Fitting a nanobody to a LuxR family regulatory protein

A leucine at the end of the target's last helix lay within reach of two nanobody loops, offering a hydrophobic side chain and a backbone available for hydrogen bonding. The target was a LuxR family regulatory protein from Geodermatophilaceae, and the binder was a nanobody (VHH) of 125 residues. All structures and binding changes described here were computed, and none was measured in the laboratory.

Target sequence: MPSPPSTTPTAGVRPRSSLTGRDLEALRHLAAGRSTAAIAAAMSVSTNTVRTRIHRLQSKLDAPARDQVVPRARALGVL

Starting nanobody: QVQLQESGGGLVQAGGSLRLSCAASGRTSSLGTMGWFRQAPGKEREFVATILLSIGLSYYTDSVKGRFTISRDNAKNTVYLQMNSLKPDDTAVYYCAASRRNVLLLVKPEDYDYWGQGTQVTVSS

Computed backbone of the complex, before any changes:
Amino acid sequence: MPSPPSTTPTAGVRPRSSLTGRDLEALRHLAAGRSTAAIAAAMSVSTNTVRTRIHRLQSKLDAPARDQVVPRARALGVL
Amino acid sequence: QVQLQESGGGLVQAGGSLRLSCAASGRTSSLGTMGWFRQAPGKEREFVATILLSIGLSYYTDSVKGRFTISRDNAKNTVYLQMNSLKPDDTAVYYCAASRRNVLLLVKPEDYDYWGQGTQVTVSS
């Protein structure tokens, strides 16, 4: 039997660096030019939740500002 | 020319874990994206996960989210697939793939320029 099947590495793991379906949904709304309020309504969440997702998208996409999120997403083949 | 070598496959009981490795050699500075695909008997090769080598951003197929983690070690030109909570449905030959494009959502086999030989993962009940 091959070993080691039970070892779970913890070093070098970066779980917060993945795009999710909720991230892609928010990105599509941003690419459509929708406001924070319109996105919140479309996704049935608060405006604070939308702002938090956009800040996380900036971090995930290495975008320095909100207005760079969509251009950065297009450049990385997310959109 | 890039060469990819997978390792870490094997037989494991359901609920177990395995870590696959894919070492890249050759002109590795040209690579933008690496990923994992799998092919079960009688099925088409399907997308599992990708990672952008530049920034470490990853993307997963729905059936493995929360259970599998793709990661990279740029110093070793190696990507990993940590597979936890394995199920019999995860049984497949796992292939490493690499593309020169710096594009995350390369989810089709034809998007990739280089392929490994594959490593068998078998999950028993």
């Amino acid at each position: 039997m091959p070993s080691p099947p039970s070892t779970t590495p913890t070093a070098g793991v970066r779980p917060r660096s993945s795009l999710t379906g909720r991230d892609l949904e928010a990105l599509r709304h941003l690419a459509a030019g929708r406001s924070t309020a319109a996105i919140a309504a479309a996704m049935s969440v608060s405006t604070n939740t939308v702002r938090t997702r956009i800040h996380r998208l900036q971090s995930k996409l290495d975008a320095p500002a909100r207005d760079q999120v969509v251009p950065r997403a297009r450049a990385l083949g997310v959109l | 020319q890039v060469q990819l070598q997978e390792s870490g496959g094997g037989l494991v009981q359901a609920g177990g874990s395995l870590r696959l490795s894919c070492a890249a050699s050759g002109r590795t500075s040209s690579l933008g994206t690496m990923g994992w695909f799998r092919q079960a008997p009688g099925k088409e090769r399907e997308f599992v996960a990708t990672i952008l080598l530049s920034i470490g951003l990853s993307y997963y197929t729905d059936s493995v989210k929360g259970r599998f983690t793709i990661s990279r070690d740029n110093a070793k030109n190696t990507v990993y697939l940590q597979m936890n909570s394995l199920k019999p449905d995860d049984t497949a030959v796992y292939y490493c793939a690499a593309s020169r494009r710096n594009v995350l959502l390369l989810v089709k086999p034809e998007d990739y320029d280089y392929w490994g030989q594959g490593t068998q993962v078998t999950v028993s009940s």

Residues were numbered sequentially along each chain, without an antibody numbering scheme. The leucine was target L76. It met L52 in the binder's CDR2 and formed a backbone hydrogen bond with L104 in CDR3. Nearby, binder V103, L104 and L105 covered target G77, V78 and L19. The backbone of binder S58 paired with target S17 and L19, flanked by binder L57 and Y59. Each mutant was built on the best design so far, initially this nanobody, and compared with it.

According to the structural model, the CDR2 mutations I55T and S58T greatly decreased binding. I55 had grazed target K60, L61, D62, R72 and L76, while S58 had hydrogen-bonded to the target strand. Threonine made position 55 smaller and more polar and added a methyl group at 58. The mutant could not be placed reliably, so its contacts offered no explanation.

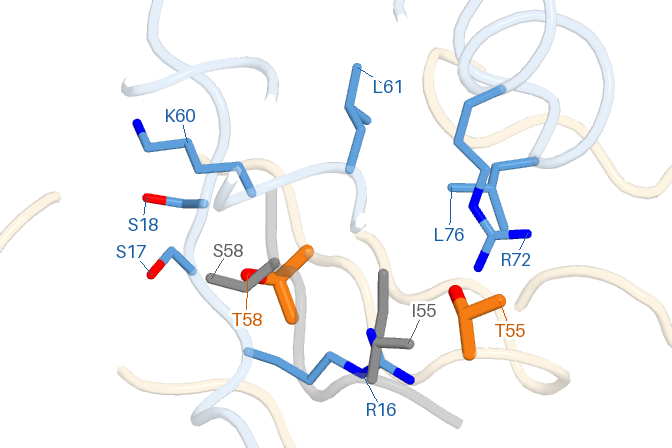
S58T and I55T near target S17, S18, L61 and L76, with old side chains gray, new ones orange and target residues blue. Throughout, dashed lines are the polar contacts of just the one model drawn; the text counts only contacts that most of the models share.

The binder with N102R and V103S in CDR3 was expected to bind far less avidly than the starting design. N102 had only brushed target A75 and L76, and V103 had rested on target G77. No dependable pose emerged. Adding a charge and removing a hydrophobic side chain could each have been costly beside this nonpolar patch.

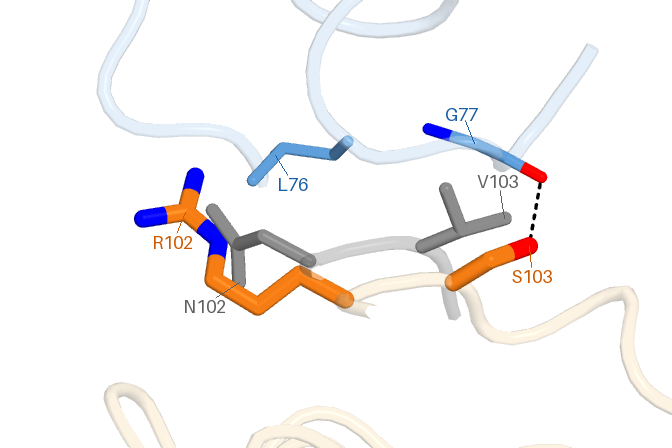
V103S and N102R beside target L76 and G77.

By the model's reckoning, the mutant with L57Y and S58H was a weaker binder. L57 had lain against target S18 and K60, next to the backbone pairing at 58. Two aromatic rings may have crowded the strand, although the mutant's position was too uncertain to show this.

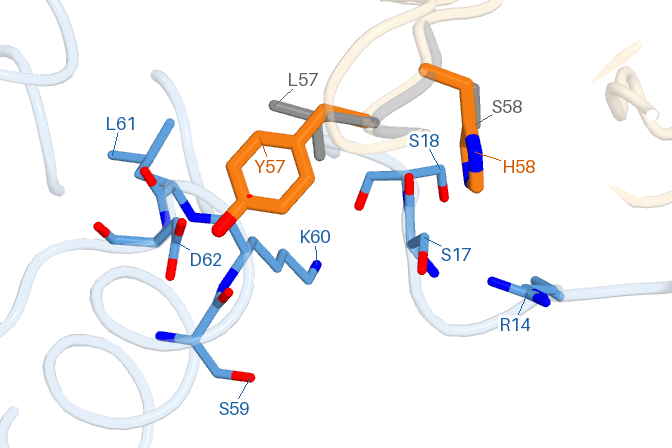
L57Y and S58H laid onto the earlier pose, near target S17, S18 and K60.

The mutant carrying N102G and V103P was predicted to bind less strongly, and it too lacked a trustworthy pose. Glycine loosens a backbone, whereas proline restricts it and removes an amide hydrogen. Either might have reshaped the CDR3 segment that had run along target A75 to G77.

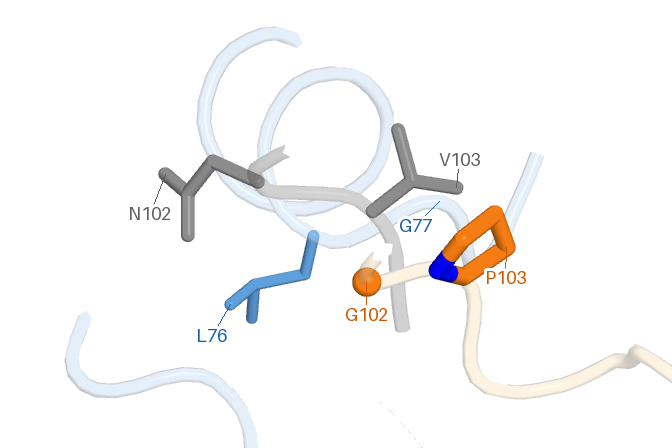
V103P and N102G beside target L76 and G77.

Carrying I55Y and L57N, the binder was severely impaired in predicted binding. A large ring replaced the isoleucine near target L61 and L76, and a polar amide replaced the leucine against target S18 and K60. Crowding or lost hydrophobic contact was plausible, but no reliable structure distinguished them.

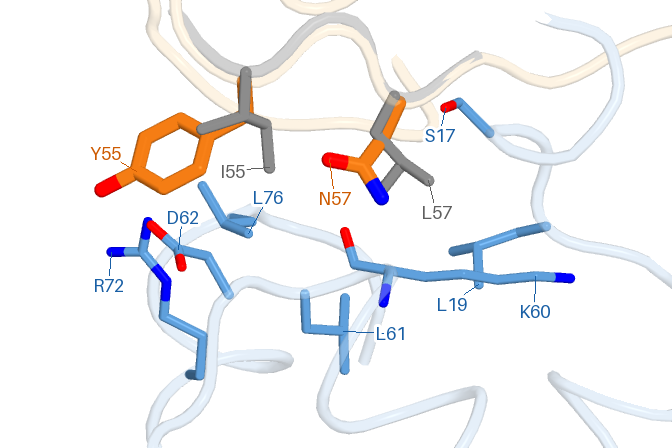
L57N and I55Y laid onto the earlier pose, near target S17, K60, L61 and L76.

L57Y together with L104A made modelled binding much weaker. L104 had reached target L19 and V78, and alanine is probably too short to span them, though it can make the same backbone bond to target L76. With no settled pose, and with tyrosine also replacing the CDR2 leucine, the loss could not be assigned to alanine alone.

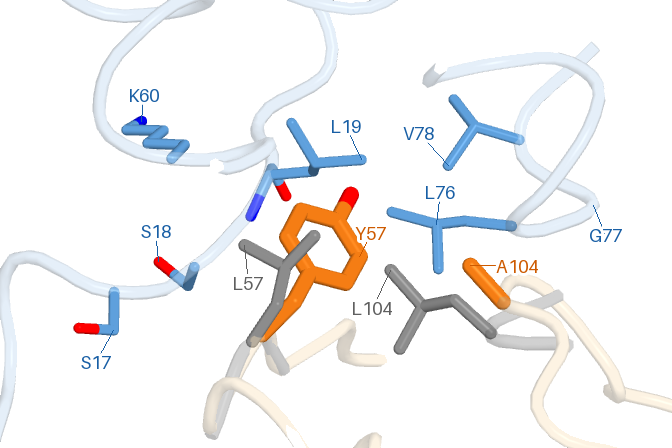
L57Y and L104A laid onto the earlier pose, near target L19, K60, L76 and V78.

In the model, L52I and L105I decreased binding. These leucines, in CDR2 and CDR3, had contacted target L76 and V78 respectively, and the mutant had no clear placement. Isoleucine is similarly hydrophobic but branches closer to the backbone, suggesting that shape mattered at one or both positions.

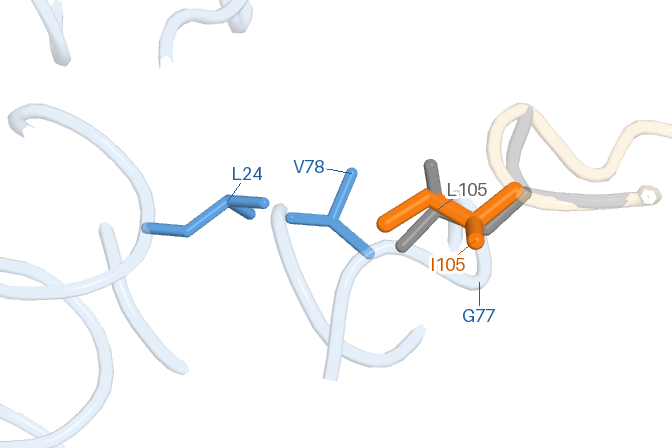
L105I laid onto the earlier pose, near target L24, G77 and V78.

The binder with G56N and V107L was expected to bind more avidly, and both mutations were carried forward. In CDR2, G56 had scarcely reached target S17. N56 hydrogen-bonded to the backbone of target R14, lay against P15 and R16, and paired its own backbone with S17. The pose shifted, bringing binder I55 against target L61 and framework residues T69 and S71 against target R16. Position 107 in CDR3 made no lasting contact before or after. Asparagine's grip on the target loop was thus the likelier cause, though it was not tested alone.

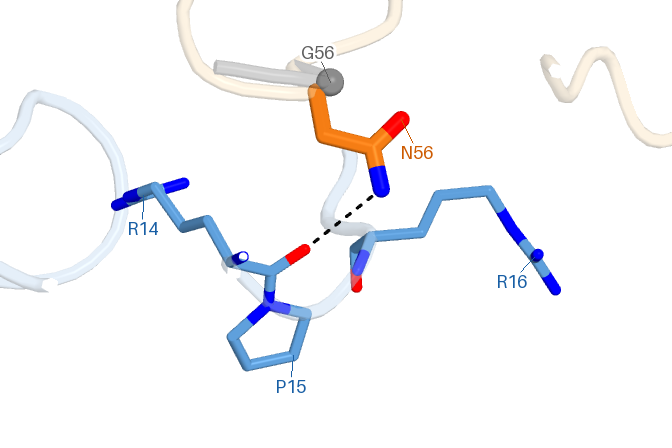
G56N beside target R14, P15 and R16, with the old binder laid onto the new pose.

By the model's reckoning, the mutant with S29F and S58T was a stronger binder, and it became the best design so far. Position 29 in CDR1 had no steady target contact with either side chain. T58 kept serine's hydrogen bonds and added contact with target R16. Framework N74 reached target V13, while binder L57 lost target S17 and S18, and binder Y60 lost S18. Since S58T had also appeared in the first mutant, that earlier loss probably reflected I55T or the different surroundings.

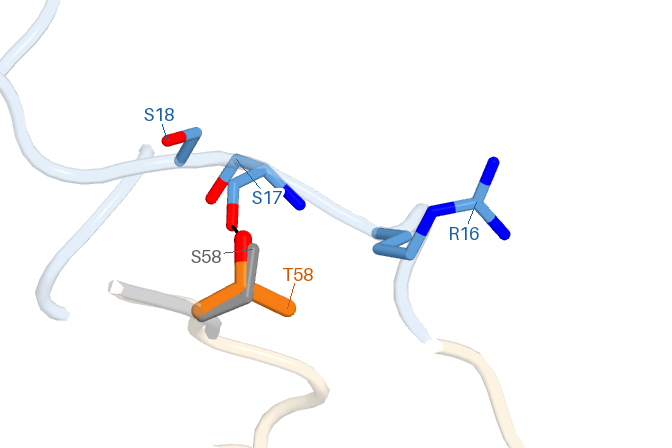
S58T beside target R16, S17 and S18.

The mutant with I55L and T58N was predicted to bind more strongly than that design, and both mutations were kept. L55 retained isoleucine's contacts with target R14 and L61, reached L76, and hydrogen-bonded through its backbone to R14. N58 preserved the strand bonds and exchanged contact with target R16 for contact and a hydrogen bond with S18, a hydroxyl-bearing partner suited to an amide. Binder L57 regained target S17 and S18, although binder S71 left target R16. Either mutation could have contributed.

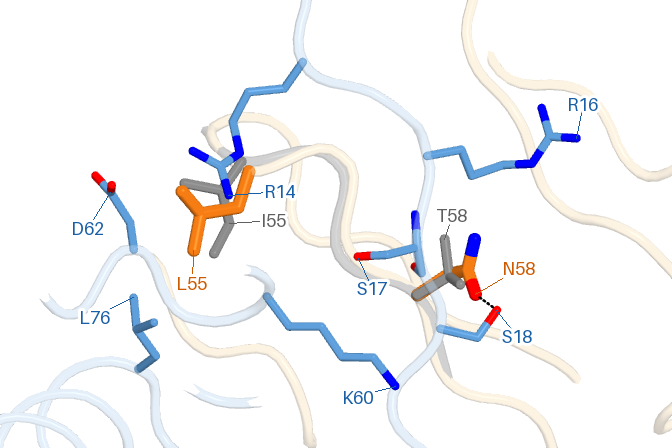
I55L and T58N near target R14, S17, S18 and L76.

Carrying V103Y and L105F, the binder was impaired in predicted binding relative to the best design so far. Y103 touched target L76 and G77, as valine had. F105 kept leucine's contact with target V78 and added L19, L24 and G77. The contacts did not explain the decline, and touching more of the target was evidently no guarantee of a better fit.

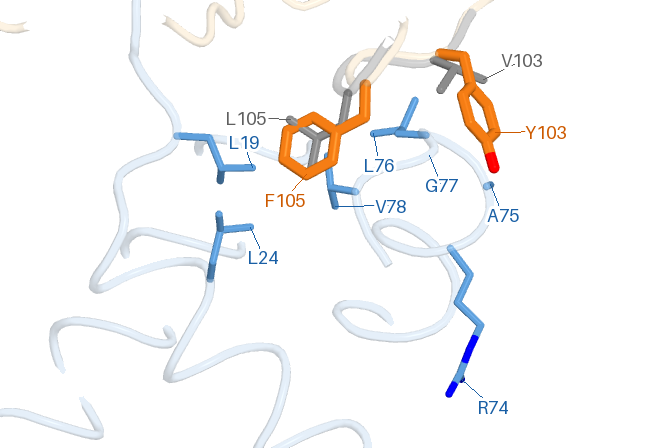
L105F and V103Y near target L19, L24, L76, G77 and V78.

L55V with N102I made modelled binding far weaker. V55 lost leucine's contacts with target R14, L61 and L76 and merely grazed R72, while I102 stayed at the fringe of the interface, like asparagine. Binder N56 lost target P15, binder L57 lost target S18, and binder N58 lost a hydrogen bond to the target S17 backbone. Valine may have been too short to hold CDR2 in place.

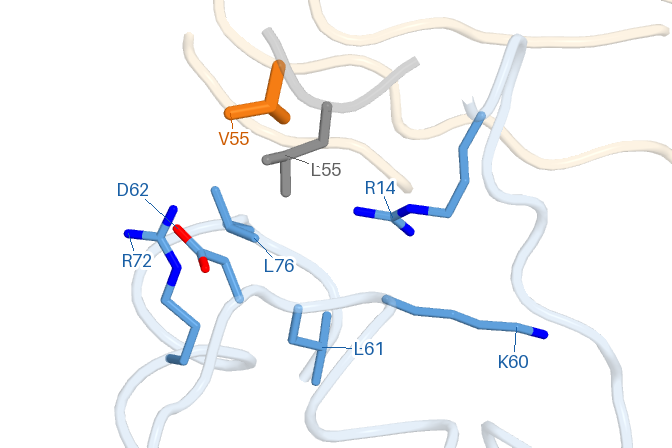
L55V near target R14, L61, R72 and L76.

According to the structural model, L55V and L57I sharply decreased binding. L55 had bridged target R14, L61 and L76, and L57 had lain along target S17 to L19 and K60. The mutant could not be positioned with confidence. This repeated loss with V55 fitted a need for reach, though isoleucine's branching at 57 might also have interfered.

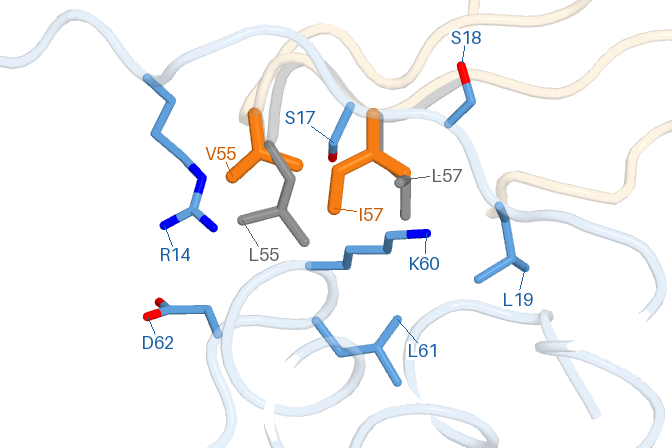
L57I and L55V laid onto the earlier pose, near target R14, S18, K60 and L61.

The binder with L55P and L104H was expected to bind much less avidly. P55 touched target L61, D62 and L76 but lost R14. The more polar H104 kept the backbone bond to target L76 and contact with V78, but lost L19. In the shifted pose, binder N58 gained hydrogen bonds to target S18, while binder N56 lost its hold on target R14 to R16. The new bonds apparently could not compensate.

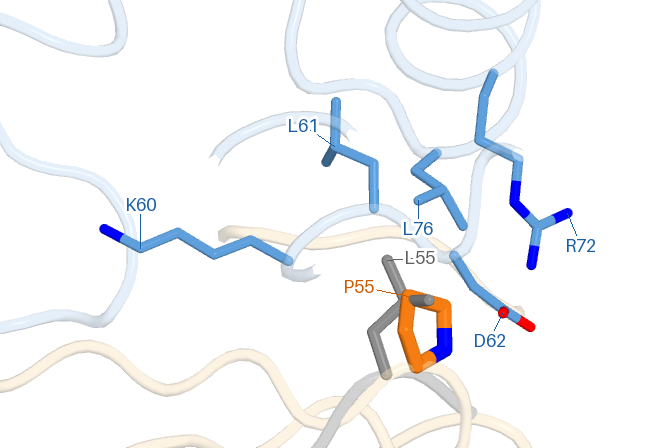
L55P near target L61, D62 and L76, with the old binder laid onto the new pose.

By the model's reckoning, the mutant with N58Y and L105I was a far weaker binder. Y58 lay against target R16 to S18 and kept the backbone pairing with S17, but lost the pairing with L19 and asparagine's side-chain hydrogen bonds. Binder Y59 also lost target L19, although the backbone of binder I70 gained a bond to target R16. I105 still touched target V78, so disruption of the strand by the bulky ring seemed the likelier cause.

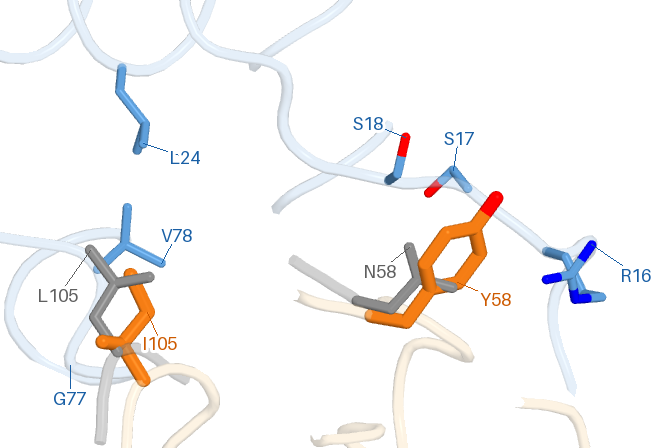
N58Y and L105I near target R16, S17, S18 and V78.

The mutant with L55I and N102S was predicted to bind less strongly. I55 kept the backbone bond to target R14 and contacts with R14 and L61, but missed L76, and binder L57 lost target K60. S102 skimmed target A75 and L76, as asparagine had. This suggested that leucine's reach was useful, without excluding an effect of serine.

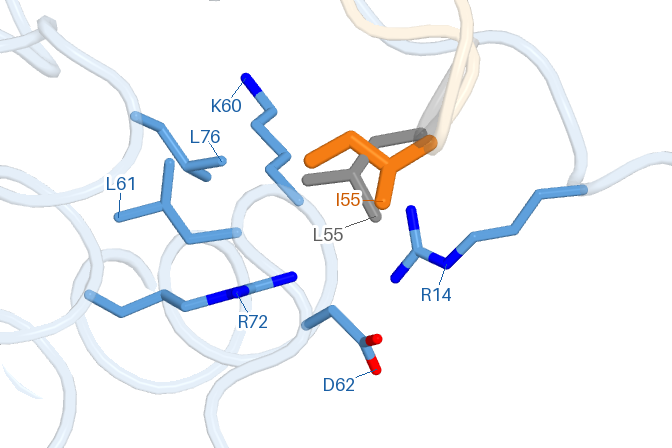
L55I near target R14, K60, L61 and L76.

The best design overall combined S29F, I55L, G56N, S58N and V107L. It was predicted to bind far better than the starting nanobody, with a confidently modelled interface.

Final nanobody: QVQLQESGGGLVQAGGSLRLSCAASGRTFSLGTMGWFRQAPGKEREFVATILLSLNLNYYTDSVKGRFTISRDNAKNTVYLQMNSLKPDDTAVYYCAASRRNVLLLLKPEDYDYWGQGTQVTVSS

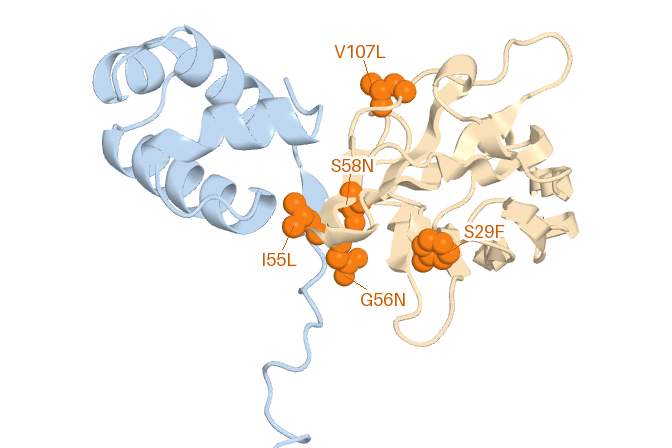
The final complex, with the target pale blue, the binder pale orange and side chains that differ from the start as orange spheres.

The predictions favored a CDR2 that followed the target's backbone from R14 to L19. Asparagine at binder position 56 held the target loop, and a compact hydrogen-bonding residue at 58, asparagine in the best design, suited the strand. Leucine at 55 linked target R14, L61 and L76, while leucine at 57 lay between the strand and target K60. Binder L52, Y59, V103, L104 and L105 supplied hydrophobic cover for target L19, L24 and L76 to V78.

The predictions disfavored mutants with short or aromatic side chains at binder position 55, rings at 58, or replacements for the leucines at 52, 57, 104 and 105. Changes at 102 and 103 never appeared in an improved mutant. Because mutations came in pairs, these preferences remained inferences, but together they pointed to preserved backbone pairing flanked by aliphatic side chains of matching length and shape.